Scientist: The target is a PadR family transcriptional regulator from Curtobacterium.

Target sequence: MSTPELREPAFWVLTTLARGRAHGYGIIQSVAELSAGNVALAVTTLYKTLERLESDGLVEGAGDEVTGGRLRRYYALTSAGTRRLEDETERLALKVRALEAGLRRPSVAPGRAVGA

Starting nanobody, numbered sequentially along the chain: EVQLVESGGGLVQPGGSLRLSCAASGFKSDNYYEIGWVRRAPGKGEELVARITSYSGSTYYADSVKGRFTISADISKNTAYLQMNSLRVEDTAVYYCAREDYSDDNYEGTVIWGQGTLVTVSS

Folding the sequences together gives this model.
């Protein structure tokens, strides 16, 4: 439980990169797809997030090329980035289980026998 | 009007040095951008030689130039530099400066290319 909270832009960027290396335009598109349109990263948010993730050792440069007359810089997870996502998966699974249990509870809550 | 003005090419002997410059003007100051050099040797395709990013200053170098070339930027002059040391005959090429800018209205980006400067390495 020693890791800081993973902010939403970082979560989606890391999740995109877990599927393979990607360049910035591809990351923006993948975040929109993976979030079912609920998250659209602004360009400035994307590149500030990538800078932070690189500084934290979770993301690294994964090649640069000229493709179709465009400069393409690719990003990929490091081993630490993969581990961070695995930890986050476990944290989120705990939250989902707690929510599901609470939402399925009967309308009369155990532990208080008033009005019953 | 966005423009890239390249300079610094020329003829040099093997082992020598050159510094290429790429001065940018007319670009929006707050865009994220990448700027670098692509070279084209006779009979060869394009090779991305080096690239630097606007926010982090993160760099890329082709394996063929690592340890010999250094890319840098002077933000106050809107100019990128490619210092080319220990030049070899195989570095002979036309070197094109390229800059790609991104904005929320155009996250695919817009690329502008310079007209190229010839670097010839020969005895």
């Amino acid at each position: 439980m020693s890791t800081p909270e993973l902010r939403e832009p970082a979560f989606w960027v890391l999740t995109t990169l877990a599927r393979g290396r990607a360049h910035g335009y591809g990351i923006i598109q993948s975040v929109a797809e993976l979030s079912a349109g609920n998250v659209a990263l602004a360009v400035t948010t994307l590149y500030k997030t990538l800078e932070r993730l690189e500084s934290d050792g979770l993301v690294e440069g994964a090649g640069d090329e000229v493709t179709g007359g465009r400069l393409r810089r690719y990003y990929a997870l490091t081993s630490a980035g993969t581990r961070r996502l695995e930890d986050e998966t476990e944290r989120l699974a705990l939250k989902v289980r707690a929510l599901e249990a609470g939402l399925r509870r009967p309308s009369v809550a155990p532990g208080r026998a008033v009005g019953a | 009007e966005v423009q890239l003005v390249e300079s610094g090419g020329g003829l040099v002997q093997p082992g020598g040095s050159l510094r290429l410059s790429c001065a940018a003007s007319g670009f929006k100051s707050d865009n994220y951008y990448e700027i670098g050099w692509v070279r084209r040797a006779p009979g060869k395709g394009e090779e991305l030689v080096a690239r630097i990013t606007s926010y982090s200053g993160s760099t890329y170098y082709a394996d063929s130039v690592k340890g010999r070339f250094t890319i840098s930027a002077d933000i106050s002059k809107n100019t990128a530099y490619l210092q080319m040391n220990s030049l070899r005959v195989e570095d002979t090429a036309v070197y094109y400066c390229a800059r790609e800018d991104y904005s929320d209205d155009n996250y695919e980006g817009t690329v502008i290319w310079g007209q190229g400067t010839l670097v010839t390495v020969s005895s």

All structures and binding effects discussed here are computed predictions, not measurements.

What does Glu108→Asp do in the binder's CDR3?

Colleague: Glu108 rests against target Tyr25 and hydrogen-bonds to it, while its backbone bonds to target Arg70. Predicted binding is about the same, so the starting design remains the template. Aspartate loses the Tyr25 bond but forms salt bridges with target Arg70 and Arg72, possibly an even trade.

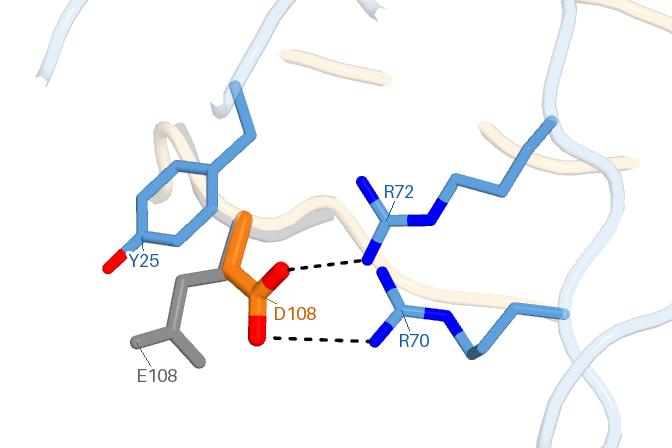
Glu108→Asp, with the old side chain gray, the new one orange, and target Tyr25, Arg70 and Arg72 blue. Each close-up shows one of several predicted models, with close polar atoms joined by dashes; some don't hold up in repeat predictions, and the text doesn't count them.

Scientist: And Thr53→Asp in CDR2?

Colleague: Thr53 only grazes target Arg73. The candidate comes out level in the prediction and is not kept. Aspartate makes a salt bridge with that arginine, but the cost of shedding water may cancel the benefit.

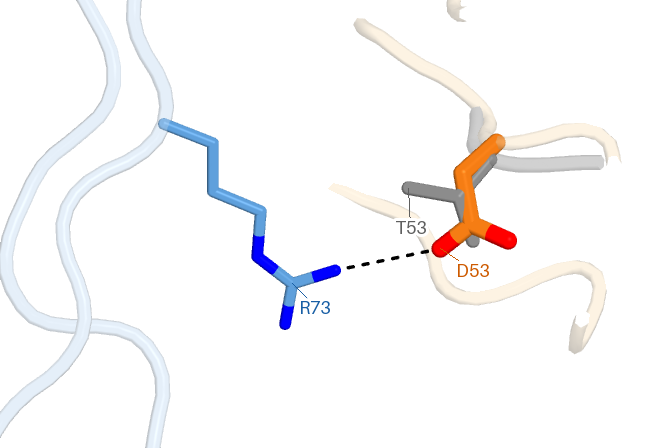
Thr53→Asp beside target Arg73.

Scientist: What about Ser103→Phe + Glu108→Phe in CDR3?

Colleague: Ser103 brushes target Val43, and Glu108 holds target Tyr25 and Arg70. The pair is predicted to bind far worse. No reliable binding arrangement emerges, so the new contacts are unknown. Two bulky rings may crowd the loop, but neither can be blamed alone.

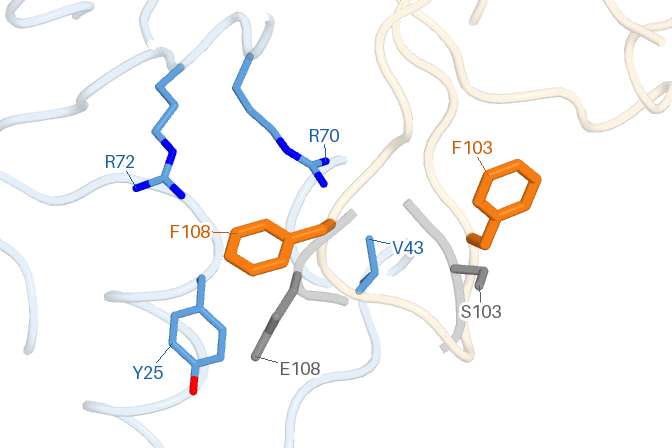
Ser103→Phe + Glu108→Phe with target Tyr25, Val43, Arg70 and Arg72.

Scientist: How does Tyr32→Glu fare in CDR1?

Colleague: Tyr32 lies against Tyr47 on a target helix. The predicted effect is negative. Glutamate contacts target Val43 instead, although binder Tyr55 gains a hydrogen bond to target Tyr75. Giving up Tyr47 and placing a charge beside valine may account for the loss.

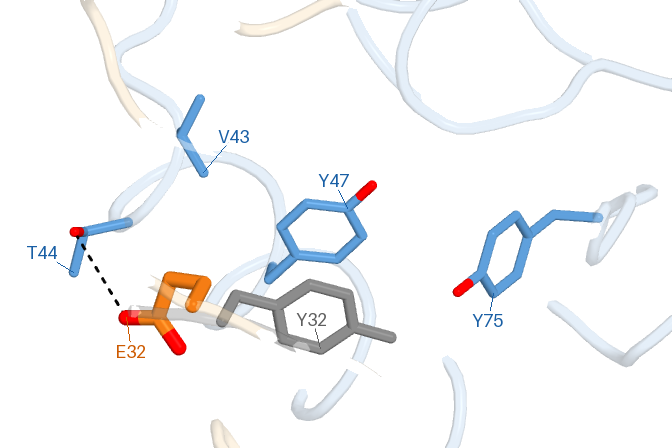
Tyr32→Glu with target Val43, Thr44, Tyr47 and Tyr75.

Scientist: And Glu34→Arg, also in CDR1?

Colleague: Glu34 is only just within reach of Leu71 and Arg73 on a target strand. The mutation is predicted to diminish binding. The binder cannot be placed with confidence, though a long, positive side chain near target Arg73 could plausibly be repelled.

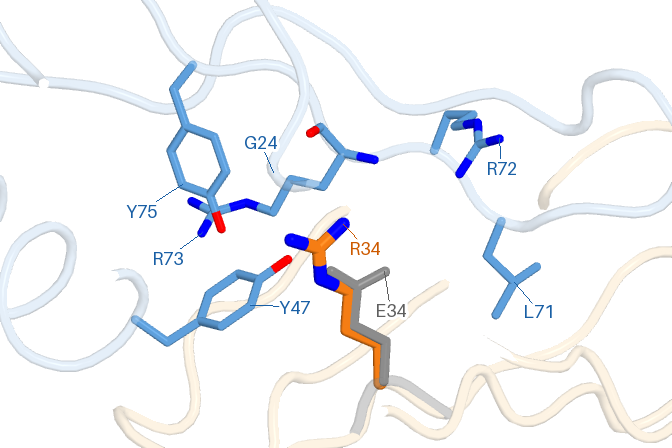
Glu34→Arg laid onto the template's pose, near target Leu71, Arg72, Arg73 and Tyr75.

Scientist: What happens with Tyr32→Thr?

Colleague: This replaces the ring that meets target Tyr47. Predicted binding is essentially unchanged, and the template stays. Threonine keeps that contact, and binder Tyr55 again bonds to target Tyr75. Compared with glutamate, this suggests that touching Tyr47 matters more than being aromatic.

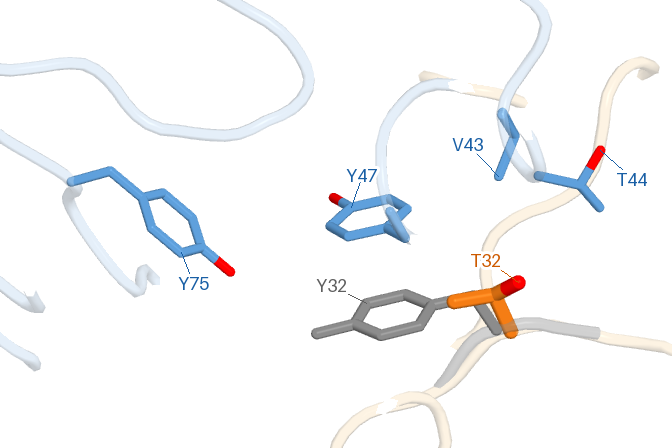
Tyr32→Thr with target Val43, Thr44, Tyr47 and Tyr75.

Scientist: What of Ser103→Thr?

Colleague: Ser103 has only its glancing contact with target Val43. This candidate comes out ahead in the prediction and becomes the template. Threonine touches Val43 just as lightly, so the contacts don't explain the gain. Its branched side chain might steady CDR3.

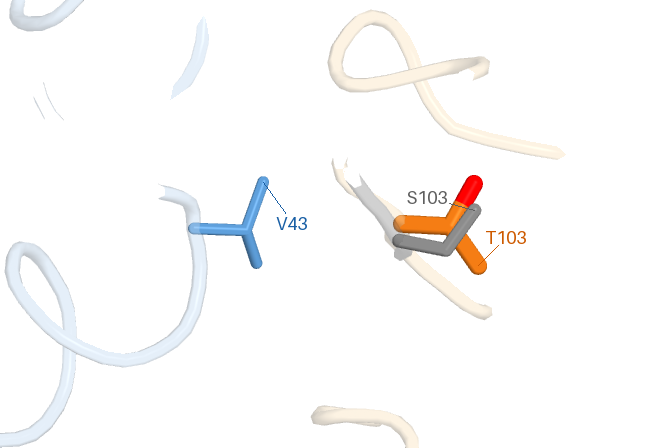
Ser103→Thr beside target Val43.

Scientist: And Tyr107→Pro in the same loop?

Colleague: Tyr107 leans on Tyr25 and Ile28 in a target helix. The candidate is predicted to bind better, so Pro107 is carried forward. Proline keeps only the Tyr25 contact. Because its ring restricts the backbone, it may hold the loop in a shape that suits the target.

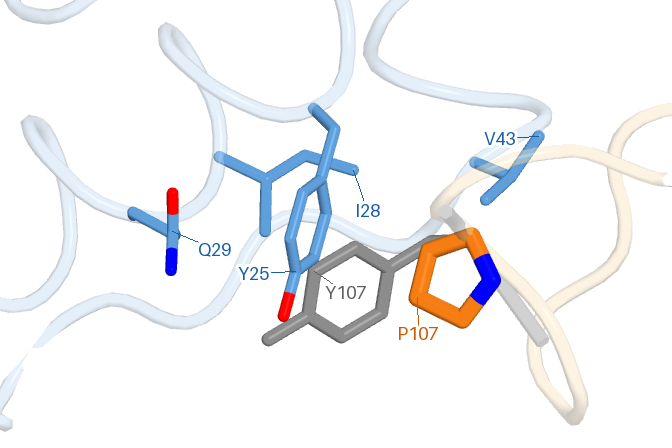
Tyr107→Pro with target Tyr25, Ile28, Gln29 and Val43.

Scientist: How about Tyr32→Arg + Tyr55→Phe?

Colleague: Both tyrosines touch target Tyr47, and Tyr55, in CDR2, also meets target Lys48. The pair comes out behind in the prediction. Both replacements retain Tyr47 and reach target Glu51, Arg32 through a salt bridge. However, binder Ser56, Glu100 and Val111 lose packing contacts, which may outweigh the added charge pairing.

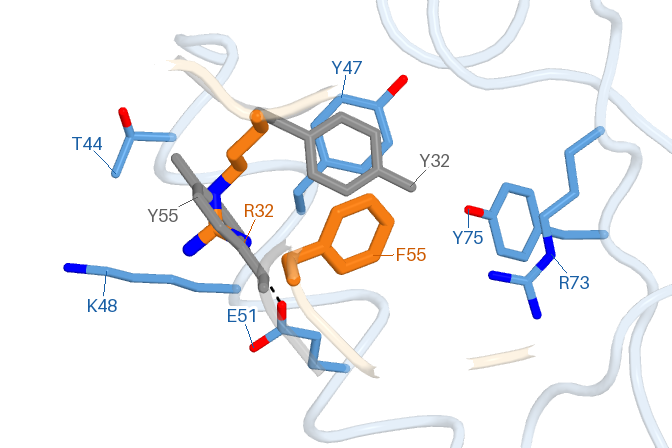
Tyr32→Arg + Tyr55→Phe with target Tyr47, Lys48, Glu51 and nearby residues.

Scientist: What does Glu34→Met + Glu100→Ser do?

Colleague: Glu34 skims target Leu71, Arg73 and Tyr75. Glu100, in CDR3, sits against target Arg70 and Leu71, with a salt bridge to the first and a hydrogen bond to the second's backbone. The predicted effect is positive, and both mutations enter the template.

Met34 now lies along target Leu71, Arg72 and Arg73, while Ser100 simply touches Leu71. Binder Glu108 takes over the Arg70 salt bridge, and framework Leu48 reaches Leu71, though some other contacts go. Methionine probably suits the leucine and the nonpolar stems of the arginines, but the two mutations' shares cannot be separated.

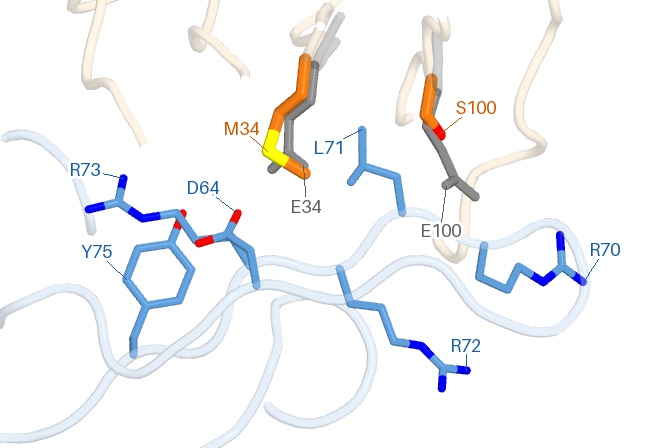
Glu34→Met + Glu100→Ser with target Arg70, Leu71, Arg72 and Arg73.

Scientist: And Tyr102→Arg in CDR3?

Colleague: Tyr102 presses against target Tyr47 and hydrogen-bonds to the backbone of target Leu71. Arginine is predicted to diminish binding. It preserves both contacts, yet binder Gly109 and Thr110 lose their hydrogen bonds to target Arg70. A positive charge near this arginine-rich strand may unsettle the loop.

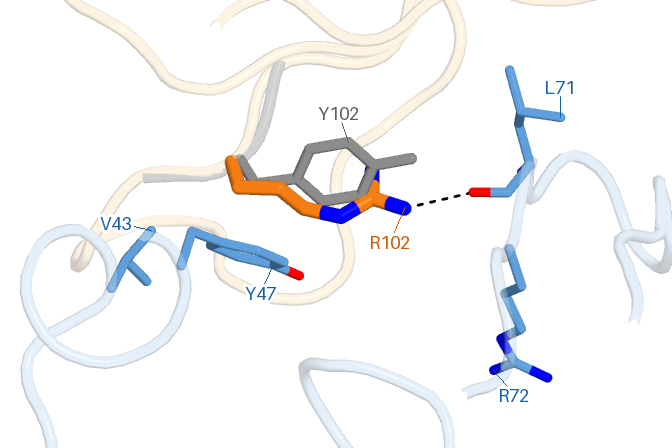
Tyr102→Arg with target Val43, Tyr47, Leu71 and Arg72.

Scientist: What about Ser100→Met + Thr110→Asp?

Colleague: Ser100 touches target Leu71, and Thr110 hydrogen-bonds to target Arg70. This candidate is predicted to bind worse. Met100 contacts both, but Asp110 hardly reaches Arg70 despite its opposite charge. Binder Val111 also loses its hold on target Gly69 and Arg70, and new hydrogen bonds elsewhere apparently fail to compensate.

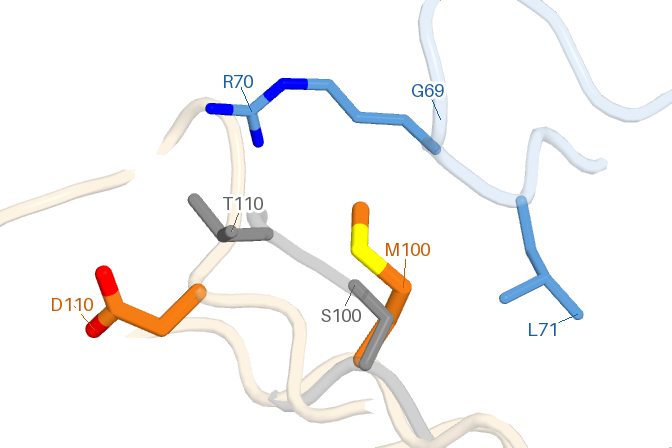
Ser100→Met + Thr110→Asp with target Gly69, Arg70 and Leu71.

Scientist: How does Glu108→Asp + Val111→Ala compare?

Colleague: Glu108 touches target Tyr25 and pairs with target Arg70. Val111 covers target Gly69, Arg70 and Leu71, with a backbone-to-backbone hydrogen bond to Gly69. The predicted effect is negative. Asp108 adds a salt bridge to target Arg72, while Ala111 keeps the backbone bond but loses the packing. That loss is the likelier cause, though Asp108 alone is known to be tolerated only in the prediction for the starting design.

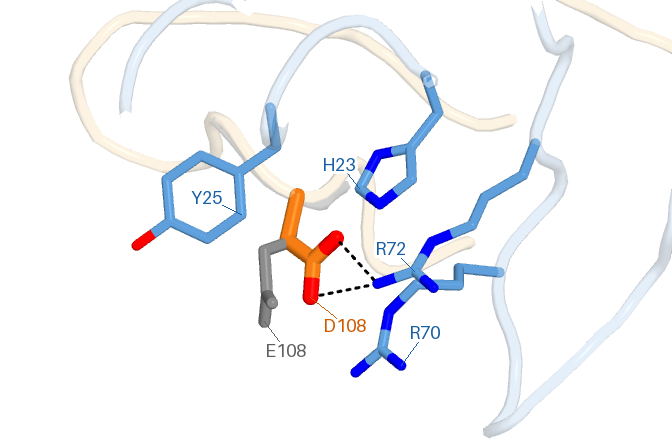
The Glu108→Asp part of the pair, with target His23, Tyr25, Arg70 and Arg72.

Scientist: And Tyr55→His + Ser100→Asn?

Colleague: Tyr55 spans target Tyr47, Lys48 and Glu51, while Ser100 meets target Leu71. The candidate comes out behind in the prediction. Asn100 bonds to the Leu71 backbone, but His55 merely grazes Glu51, and binder Ser56 and Thr110 lose hydrogen bonds. Reduced coverage of the helix may be responsible, though either mutation could contribute.

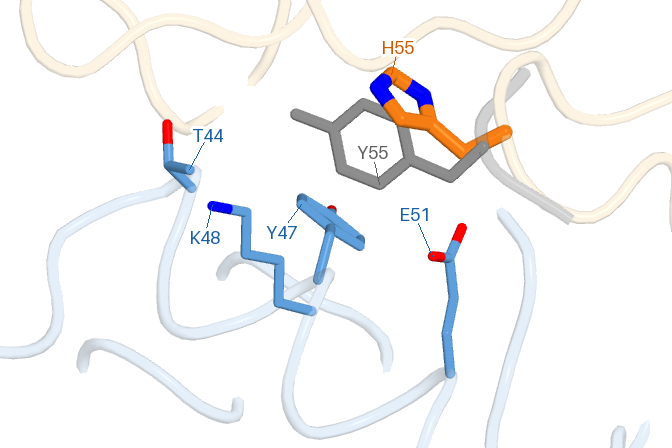
The Tyr55→His part of the pair, with target Thr44, Tyr47, Lys48 and Glu51.

Scientist: What happens with Met34→Leu + Tyr102→Phe?

Colleague: Met34 runs along target Leu71, Arg72 and Arg73, and Tyr102 links target Tyr47 to the Leu71 backbone. Together the mutations are predicted to diminish binding. Leu34 no longer packs against Arg73, and Phe102 keeps Tyr47 but lacks the hydroxyl for the backbone bond. Either loss could matter.

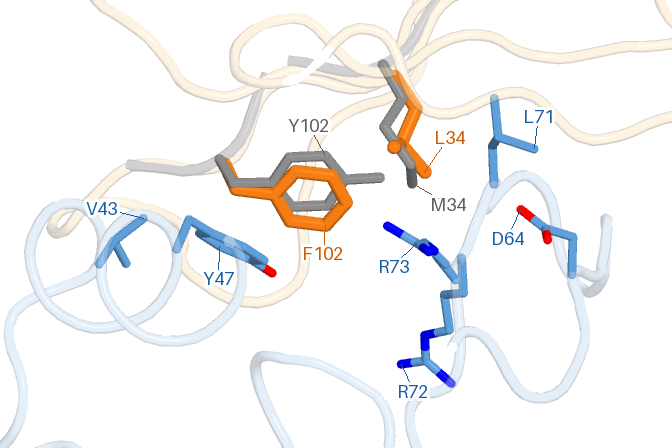
Met34→Leu + Tyr102→Phe with target Tyr47, Leu71, Arg72 and Arg73.

Scientist: What about Val111→Leu?

Colleague: Val111 sits over target Gly69, Arg70 and Leu71. The predicted effect is neutral, so valine stays. Leucine retains that packing and the backbone bond, although binder Val38 and Ser100 lose contacts. The site seems to accept either aliphatic side chain.

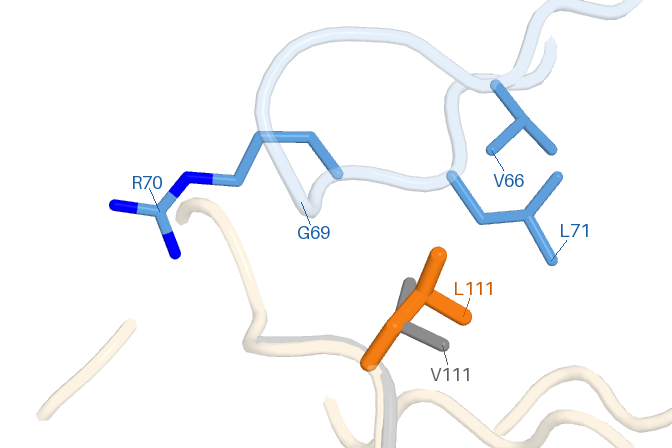
Val111→Leu with target Val66, Gly69, Arg70 and Leu71.

Scientist: And Tyr102→Val?

Colleague: Tyr102 bridges target Tyr47 and the Leu71 backbone. This candidate is predicted to bind worse. Valine touches target Val43 and Tyr47 but cannot make the hydrogen bond, and binder Gly109 and Thr110 release target Arg70. Arginine at 102 costs those same Arg70 bonds, suggesting that tyrosine helps position the rest of CDR3.

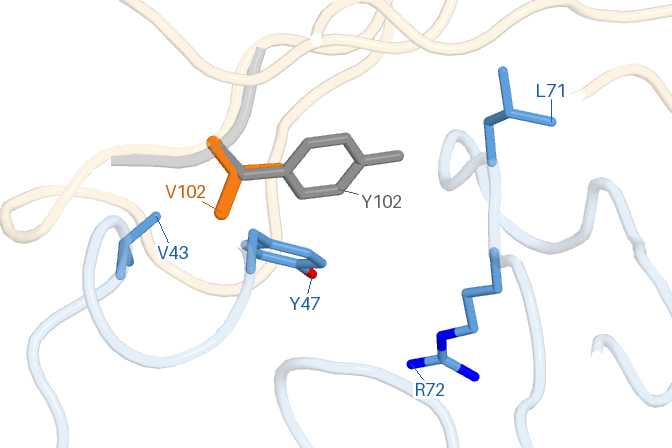
Tyr102→Val with target Val43, Tyr47, Leu71 and Arg72.

Scientist: How does Tyr55→Phe do alone?

Colleague: Tyr55 rests on target Tyr47, Lys48 and Glu51. Predicted binding holds about steady, and the template is unchanged. Phenylalanine keeps those contacts and adds target Thr44, so the hydroxyl looks dispensable. This casts suspicion on Arg32 in the earlier pair, although the templates differ.

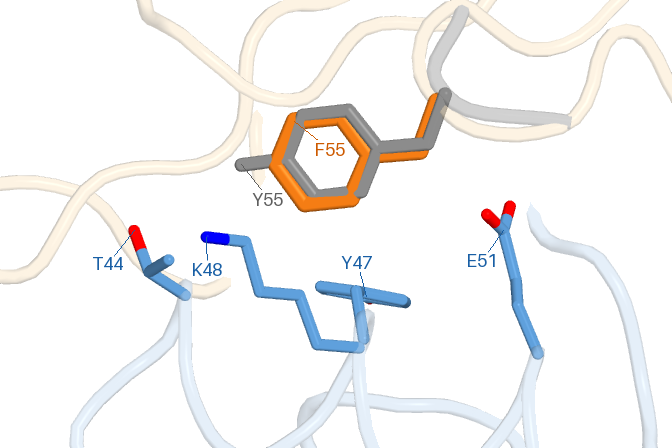
Tyr55→Phe with target Thr44, Tyr47, Lys48 and Glu51.

Scientist: Which candidate ranks highest overall?

Colleague: The one carrying Glu34→Met + Glu100→Ser + Ser103→Thr + Tyr107→Pro. It is predicted to bind far better than the start, with a confidently modelled interface.

Its sequence: EVQLVESGGGLVQPGGSLRLSCAASGFKSDNYYMIGWVRRAPGKGEELVARITSYSGSTYYADSVKGRFTISADISKNTAYLQMNSLRVEDTAVYYCARSDYTDDNPEGTVIWGQGTLVTVSS

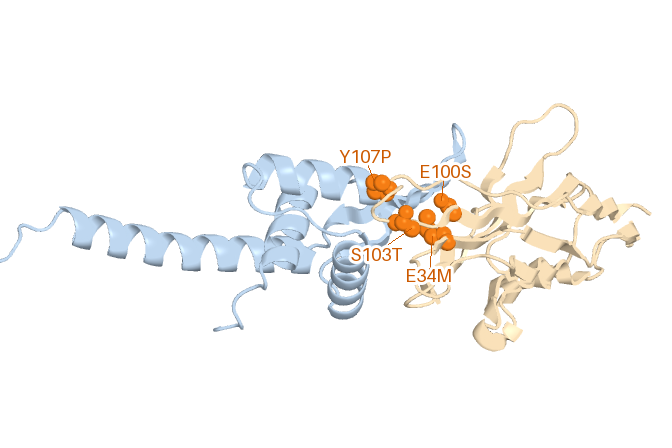
The whole final complex, with the target pale blue, the binder pale orange and side chains that differ from the start as orange spheres.

Scientist: So what does this target want from a binder?

Colleague: Along target Gly69 to Arg73, the predictions favor nonpolar packing edged with polar contacts. The binder supplies Met34 together with a small Ser100, valine or leucine at 111, an acidic residue at 108, and hydrogen bonds from Gly109 and Thr110. Framework Val38, Leu48 and Trp113 cover target Val66, while binder Arg51 pairs with target Asp64.

At the target's Tyr47 helix, they favor tyrosine or phenylalanine at binder position 55, tyrosine or threonine at 32, and Tyr102 to link helix and strand. Binder Thr103 and Pro107 are also preferred, perhaps for loop shape.

The predictions argue against a charge at binder position 32, arginine at 34, replacing Tyr102, and phenylalanines at both 103 and 108. Extra salt bridges alone bring no predicted gain, and candidates that add them while giving up packing come out behind.